# Mutational analysis of a minibinder against bacterial PBS lyase

The target is a bacterial PBS lyase.

Target sequence: MSAQVAYLGTTVPDWVRELSSSDPLQRRLGAYALGEIGPAATEAMSDLAAALQDPVAFVRVWAAAALARVAPSGGESVTVLIAELGNELAFVRSLAAWHLGRLGPAFPGIEQALIPLRQLAGDKDPSVRVEAALALGMLEGKGAPPPELKSLCT

Starting binder sequence: SIKEEFKKEANEVIDKAKKGELDAEEAYSALSKIMHTFATEEDYEVLKDLFVEYADKLVEVFEELKK

Predicted complex (target, then binder):
């Protein structure tokens, strides 16, 4: 048998099992770990795709981020993250924006996030506005947050 | 406490940025990572005002470094 692919001493199949845990924090941890393993966790693709339908929003966001890292050519991840930018919870909107920025400007289909993120920069919640501005800075290649962050923080 | 843990890590980011060890992108990314280490809505609601406060502190740091 070839060497097992693992993260924090736990294998890909065991992290996939965590995606089915009754505890949403364990499902999030499984998604996070599979995303950290990346393309070597290809066998988890279908399980991560199923997690895009998780009843808990932050699990959906983490699953989308993980799927993007495991299978970079898939457009489904970006679509789900963009949809979550409209979530009723500021926590979820902020988390989705953060993950979109982390995908980077070269990620396939990431340009679809630019207009939604610009709209999110006018969000009612200041912490969401900060994350949207940071994500835009990362995706548009400036390296520094937009100057309007000062106005968001005052 | 969760606030004290956030402040400890966020102050390290401020200190590194002042020393020139982190550029703006690196500093803001580090701050955002600290914020999103906590997975629950409850933790987010406790920390979000501190997150905005420390983002403002980074703006001030990089404005000073331009002088």
């Amino acid at each position: 048998m070839s060497a097992q692919v693992a993260y924090l001493g736990t294998t890909v199949p065991d992290w996939v099992r965590e995606l089915s845990s009754s505890d949403p924090l364990q499902r999030r941890l499984g998604a996070y770990a599979l995303g950290e393993i990346g393309p070597a966790a290809t066998e988890a693709m279908s399980d991560l795709a199923a997690a895009l339908q998780d009843p808990v929003a932050f699990v959906r966001v983490w699953a989308a981020a993980a799927l993007a890292r495991v299978a970079p050519s898939g457009g489904e991840s970006v679509t789900v993250l963009i949809a979550e930018l409209g979530n009723e919870l500021a926590f979820v909107r902020s988390l989705a924006a953060w993950h979109l920025g982390r995908l980077g400007p070269a990620f396939p289909g990431i340009e679809q996030a630019l207009i939604p993120l610009r709209q999110l920069a006018g969000d009612k919640d200041p912490s969401v506005r900060v994350e949207a501005a940071l994500a835009l800075g990362m995706l548009e290649g400036k390296g520094a947050p937009p100057p309007e962050l000062k106005s968001l923080c005052t | 406490s969760i606030k004290e843990e956030f402040k400890k890590e966020a102050n390290e980011v401020i200190d590194k940025a002042k020393k020139g060890e982190l550029d703006a992108e690196e500093a803001y990314s580090a701050l955002s990572k600290i914020m999103h280490t906590f997975a629950t809505e409850e933790d987010y609601e406790v920390l979000k005002d501190l997150f905005v406060e420390y983002a403002d502190k980074l703006v001030e740091v990089f404005e000073e470094l331009k002088k």

All structures and outcomes here are computed predictions, with no affinity measurements behind them.

## Trial 1: E63P

The starting design is the first reference. E63P replaces a glutamate in binder helix 3 that only grazes target K150. Predicted affinity decreases sharply, and the mutation is discarded. The variant has no reliable binding pose. Because proline lacks a backbone amide hydrogen, disruption of the helix is a likelier cause than loss of so marginal a contact.

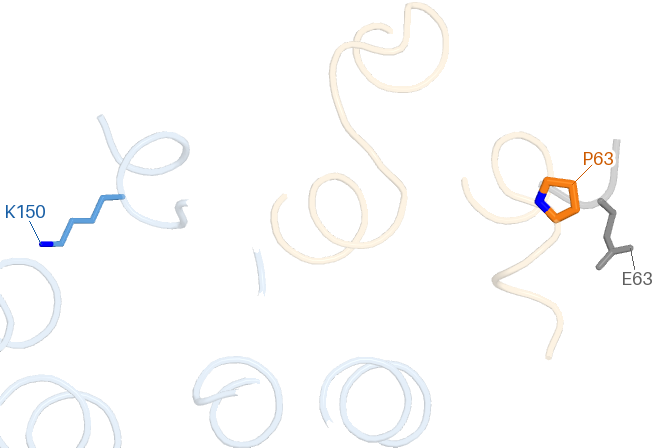
E63P beside target K150, with the old side chain in gray, the new one in orange and the target in blue. Throughout, dashed lines are the polar contacts of just the one model drawn; the text follows the consensus of the predictions, so the two can differ.

## Trial 2: F38Y

F38Y adds a hydroxyl to a binder loop residue in faint contact with target F91. The mutation is predicted to be harmless but offers no gain, so the reference stands. Y38 makes no persistent target contact, which may explain why the hydroxyl matters little.

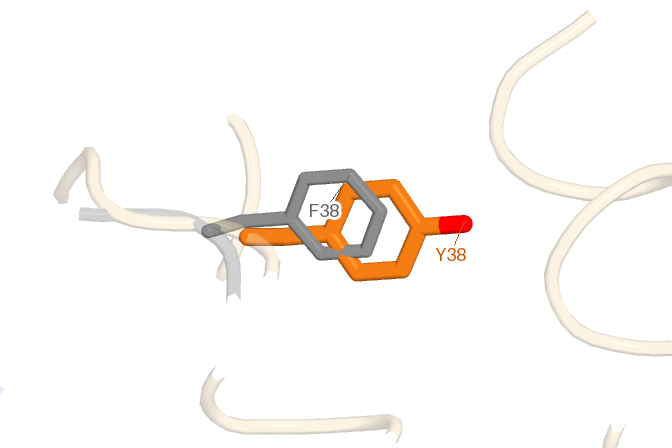
F38Y, with no target residue near enough to draw.

## Trial 3: H36D/T37D/E41Y

In binder helix 2, H36 hydrogen-bonds to target S94 and E131 and rests against S94, L95 and W98, while binder T37 brushes target R28. In helix 3, E41 lies against target L89 and F91. The predicted effect of H36D/T37D/E41Y is strongly negative, and the set is rejected. The binder can no longer be placed with confidence. Repulsion between D36 and target E131 is plausible, although no single mutation can be blamed.

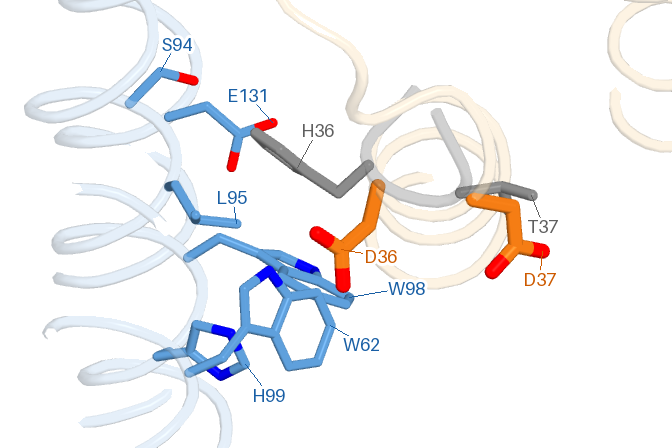
H36D and T37D, overlaid on the reference pose, near target S94, L95, W98 and E131.

## Trial 4: E41L

E41L puts a hydrophobic side chain where the binder's glutamate meets target L89 and F91. Predicted affinity decreases, and the glutamate stays. L41 keeps the contact with F91 but loses L89, suggesting that a shorter, branched side chain spans the pair less well.

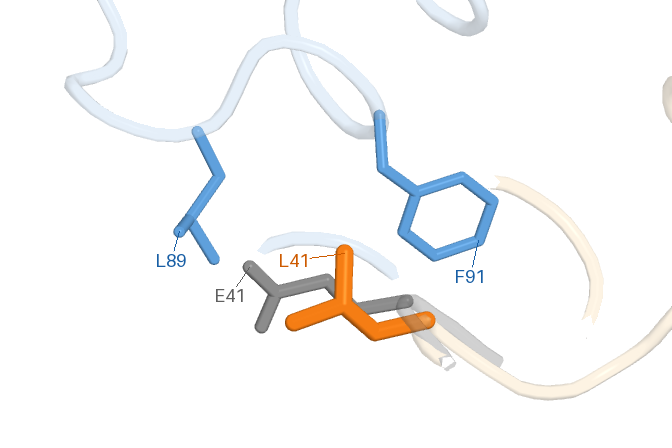
E41L with target L89 and F91.

## Trial 5: E25H/Y44R

Binder E25, in helix 2, contacts target G143. Y44, in helix 3, sits against target A90, F91 and S94 and hydrogen-bonds to S127. E25H/Y44R is predicted to be severely damaging and is not kept. No dependable pose emerges. A charged arginine may be a poor substitute for a ring on this largely nonpolar patch, but E25H could also contribute.

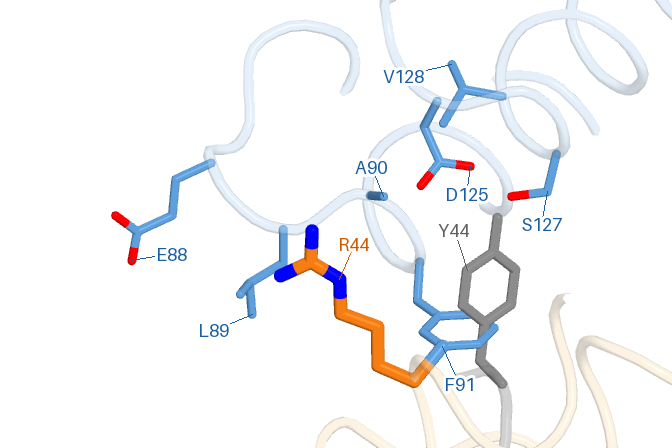
Y44R among target residues including A90, F91, D125 and S127.

## Trial 6: H36F/T40R/Y44L

This trial replaces binder H36, the partner of target S94 and E131, along with loop residue T40, which touches target L25, and Y44, which covers target A90, F91 and S94. Predicted affinity decreases steeply, leaving the reference in place. The variant's position on the target is uncertain. Removing the hydrogen-bonding groups of both H36 and Y44 could be responsible, though the three effects cannot be separated.

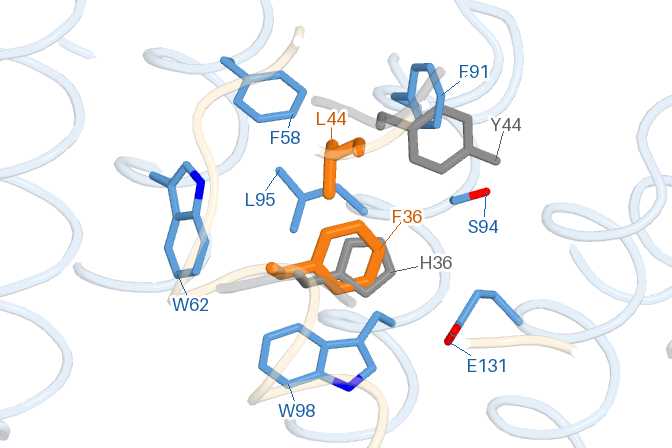
H36F and Y44L near target F91, S94, L95, W98 and E131.

## Trial 7: Y44F/V59Q

Y44F removes the binder hydroxyl that bonds to target S127, and V59Q replaces a helix 3 valine lying against target L149 and K150. The predicted effect is positive, and this variant becomes the reference.

F44 retains the contacts with target A90, F91 and S94, while Q59 only skims target P146, P147, L149 and K150. Elsewhere, binder Y28 loses target L149 and binder F51 loses target E131. The ring at position 44 apparently suffices without its hydroxyl, but the contacts do not explain the gain or show which mutation supplies it.

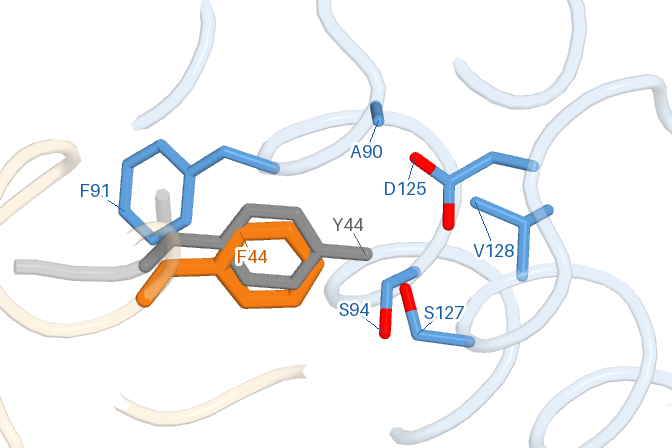
Y44F with target A90, F91, S94 and S127.

## Trial 8: H36N

H36N substitutes a smaller polar side chain for the binder histidine that bonds to target S94 and E131 and leans on L95 and W98. It is predicted to be harmful and is dropped. N36 preserves the interactions with L95, W98 and E131 but no longer engages S94. That loss is a likely cause, and the return of the binder Y28 and F51 contacts lost in trial 7 does not compensate.

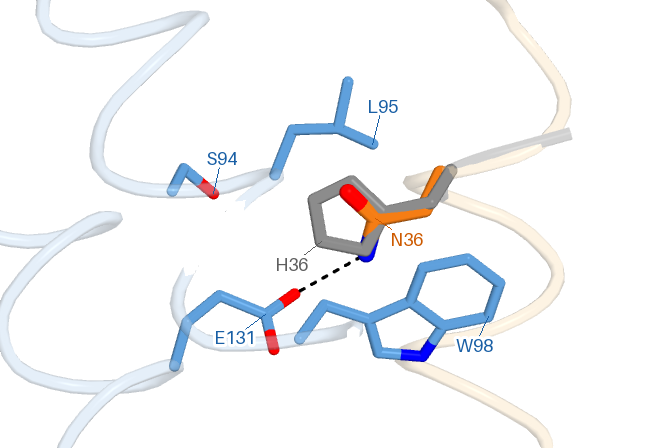
H36N with target S94, L95, W98 and E131.

## Trial 9: A39L/E41Y/E60V

Binder loop residue A39 contacts target R28. In helix 3, E41 meets target L89 and F91, and E60 has no lasting partner. A39L/E41Y/E60V has a large negative predicted effect, so the reference is unchanged. No well-defined complex results, perhaps because the bulkier residues at 39 and 41 crowd the interface. Both variants containing E41Y fare badly, but neither isolates it.

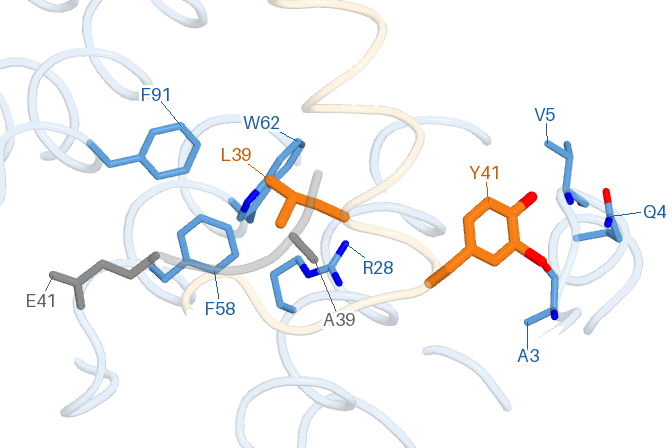
A39L and E41Y near target R28, F58, W62 and F91.

## Trial 10: E41Q

E41Q neutralizes the binder glutamate beside target L89 and F91 while preserving its shape. Predicted affinity increases, and the mutation joins the reference. Q41 holds both contacts, and binder E60 gains a salt bridge with target K150. Taken with E41L, this suggests that the site favors glutamate's reach without a charge next to its hydrophobic residues.

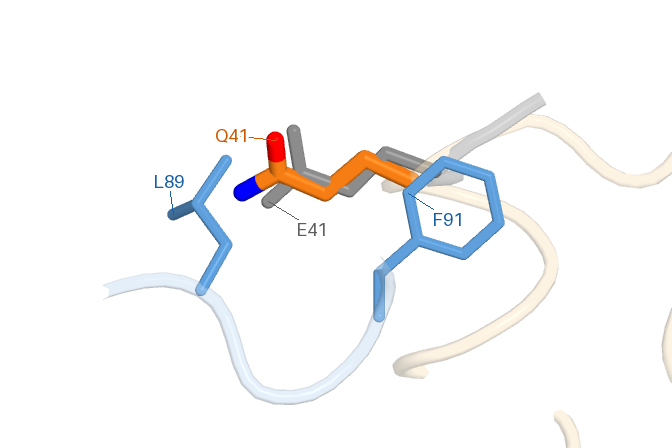
E41Q with target L89 and F91.

## Trial 11: A24I

A24I enlarges a binder helix 2 residue that lightly touches target A144 in the reference. The predicted effect is negative, and alanine is retained. I24 fits against target A144 and P145, so lost contact is not the explanation. The β-branched side chain may suit the helix less well than alanine does.

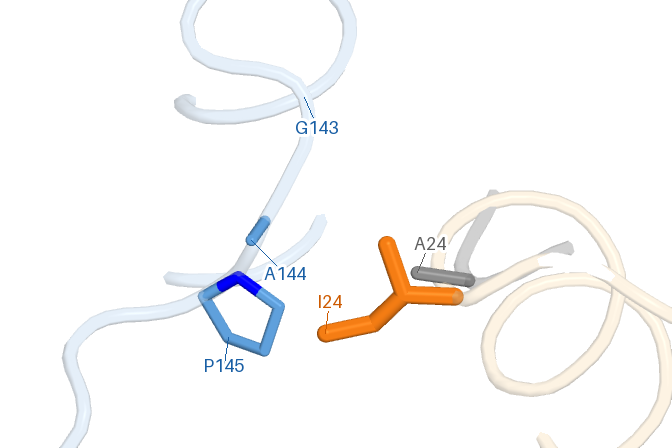
A24I beside target G143, A144 and P145.

## Trial 12: E25W

E25W places a large aromatic group where binder E25 now rests on target M138. The mutation is predicted to be damaging and is set aside. W25 contacts target G137 and M138, and binder F51 regains target E131. However, binder F38 loses target Y32, and the backbone hydrogen bond from binder A39 to target R28 disappears. Accommodating tryptophan may shift the binder at the expense of its loop.

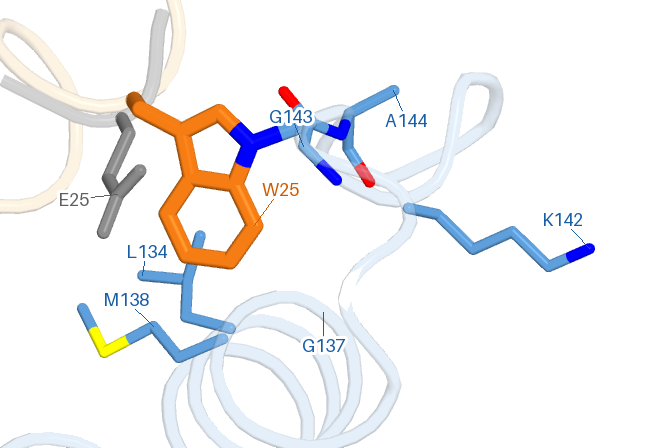
E25W near target L134, G137, M138 and G143.

## Trial 13: S29D/K33E/D56K

In binder helix 2, S29 grazes target M138 and K33 lies on target W98. In helix 3, D56 has only slight contact with target L149, K150 and C153. S29D/K33E/D56K is predicted to be advantageous, and all three mutations are carried forward.

D29 hydrogen-bonds to target W98, presumably through the indole NH, and E33 stays against that ring. K56 contacts target L152 and C153 and hydrogen-bonds to the L152 backbone. These gains probably outweigh the loss of binder V52's contact with C153 and binder E60's salt bridge with K150, although the credit cannot be divided among the mutations.

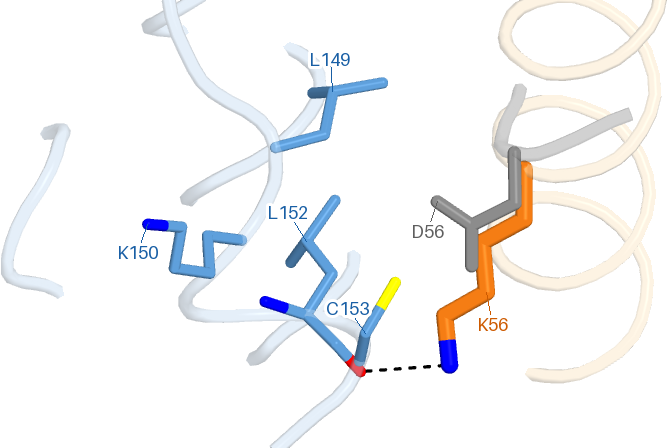
D56K with target L149, K150, L152 and C153.

## Trial 14: T37V

T37V exchanges a hydroxyl for a methyl on a binder helix 2 residue that just reaches target R28. Predicted affinity is essentially unchanged, and the reference keeps threonine. V37 settles against target Y32 and W98. These nonpolar contacts bring no evident benefit, and the similar shapes of the two side chains may account for the tolerance.

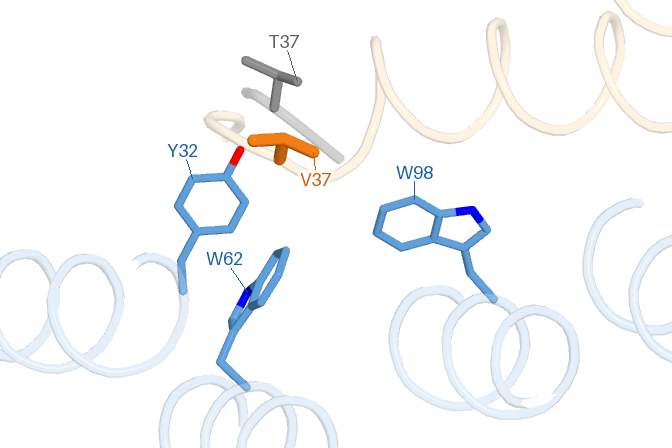
T37V with target Y32, W62 and W98.

## Trial 15: E26Q

E26Q removes a charge from a binder helix 2 position with no stable target contact. It is predicted to be tolerated, without improvement, and is not adopted. Q26 also stays clear of the target, consistent with a position outside the interface.

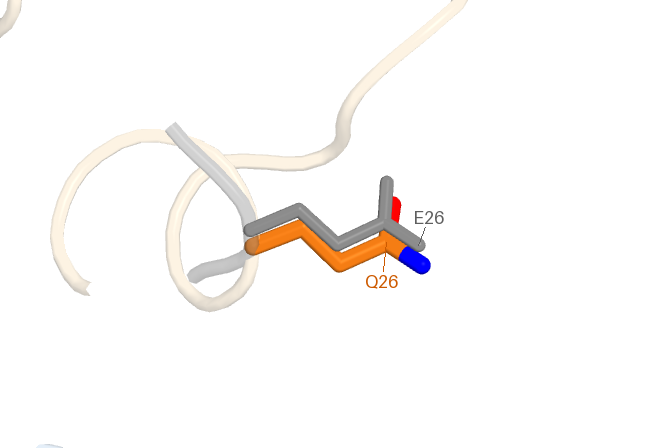
E26Q, with no target residue within drawing range.

## Trial 16: T37V/A55H

T37V, at the binder threonine bordering target R28, is paired with A55H, at a helix 3 alanine in light contact with target V130 and L149. Predicted affinity decreases greatly, and neither mutation is kept.

V37 contacts target Y32, and H55 presses against target V130 and L134. Meanwhile, binder E25, K56 and Q59 lose their contacts with target M138, C153 and L149, respectively. Since T37V alone is neutral on the same reference, the damage points to the addition of A55H, whose ring may wedge the surfaces apart.

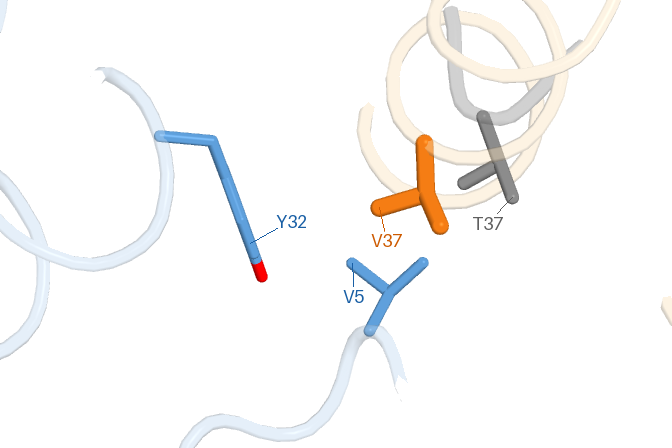
T37V with target V5 and Y32.

## The resulting design

The best design is the trial 13 variant, S29D/K33E/E41Q/Y44F/D56K/V59Q relative to the start. Its predicted affinity is far higher than that of the starting binder, and its interface is modelled with confidence.

Final binder sequence: SIKEEFKKEANEVIDKAKKGELDAEEAYDALSEIMHTFATQEDFEVLKDLFVEYAKKLQEVFEELKK

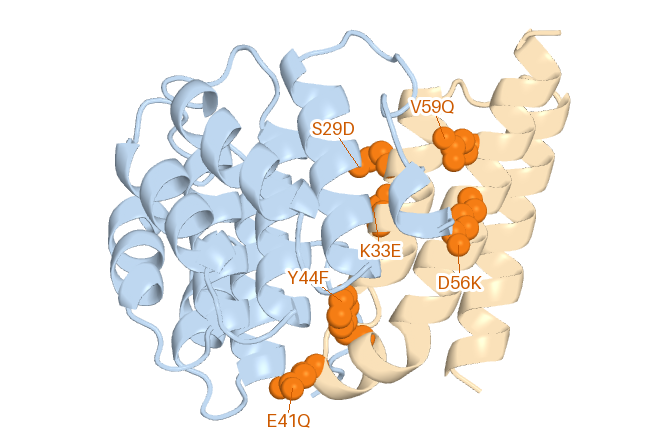
The final complex, with the target in pale blue, the binder in pale orange and the mutated side chains as orange spheres.

## What the predictions favor

On binder helix 2, the predictions favor histidine at 36, against target S94, L95 and W98. Binder D29, S32 and E33 also gather around W98, with D29 hydrogen-bonding to it and S32 to target E131. Binder Y28 lays its ring on target L134 and P145, and binder E25 meets target M138 and G143.

On helix 3, they favor a neutral, unbranched glutamine at 41 for target L89 and F91, and an aromatic ring at 44, with no need for a hydroxyl, for target A90, F91 and S94. A long lysine at 56 reaches the target L152 backbone. Support for the choices at 29, 33, 44, 56 and 59 comes only from combined mutations. Binder K48 forms a salt bridge with target D125, and the hydrophobic F51 and V52 cover target P126, S127 and V130, though no trial varies these three binder positions.

The predictions disfavor proline at 63, asparagine at 36, leucine at 41 and the bulkier residues tried at 24, 25 and 55, where new local contacts come with lower predicted affinity. Conservative mutations at 26, 37 and 38 are expected to make little difference.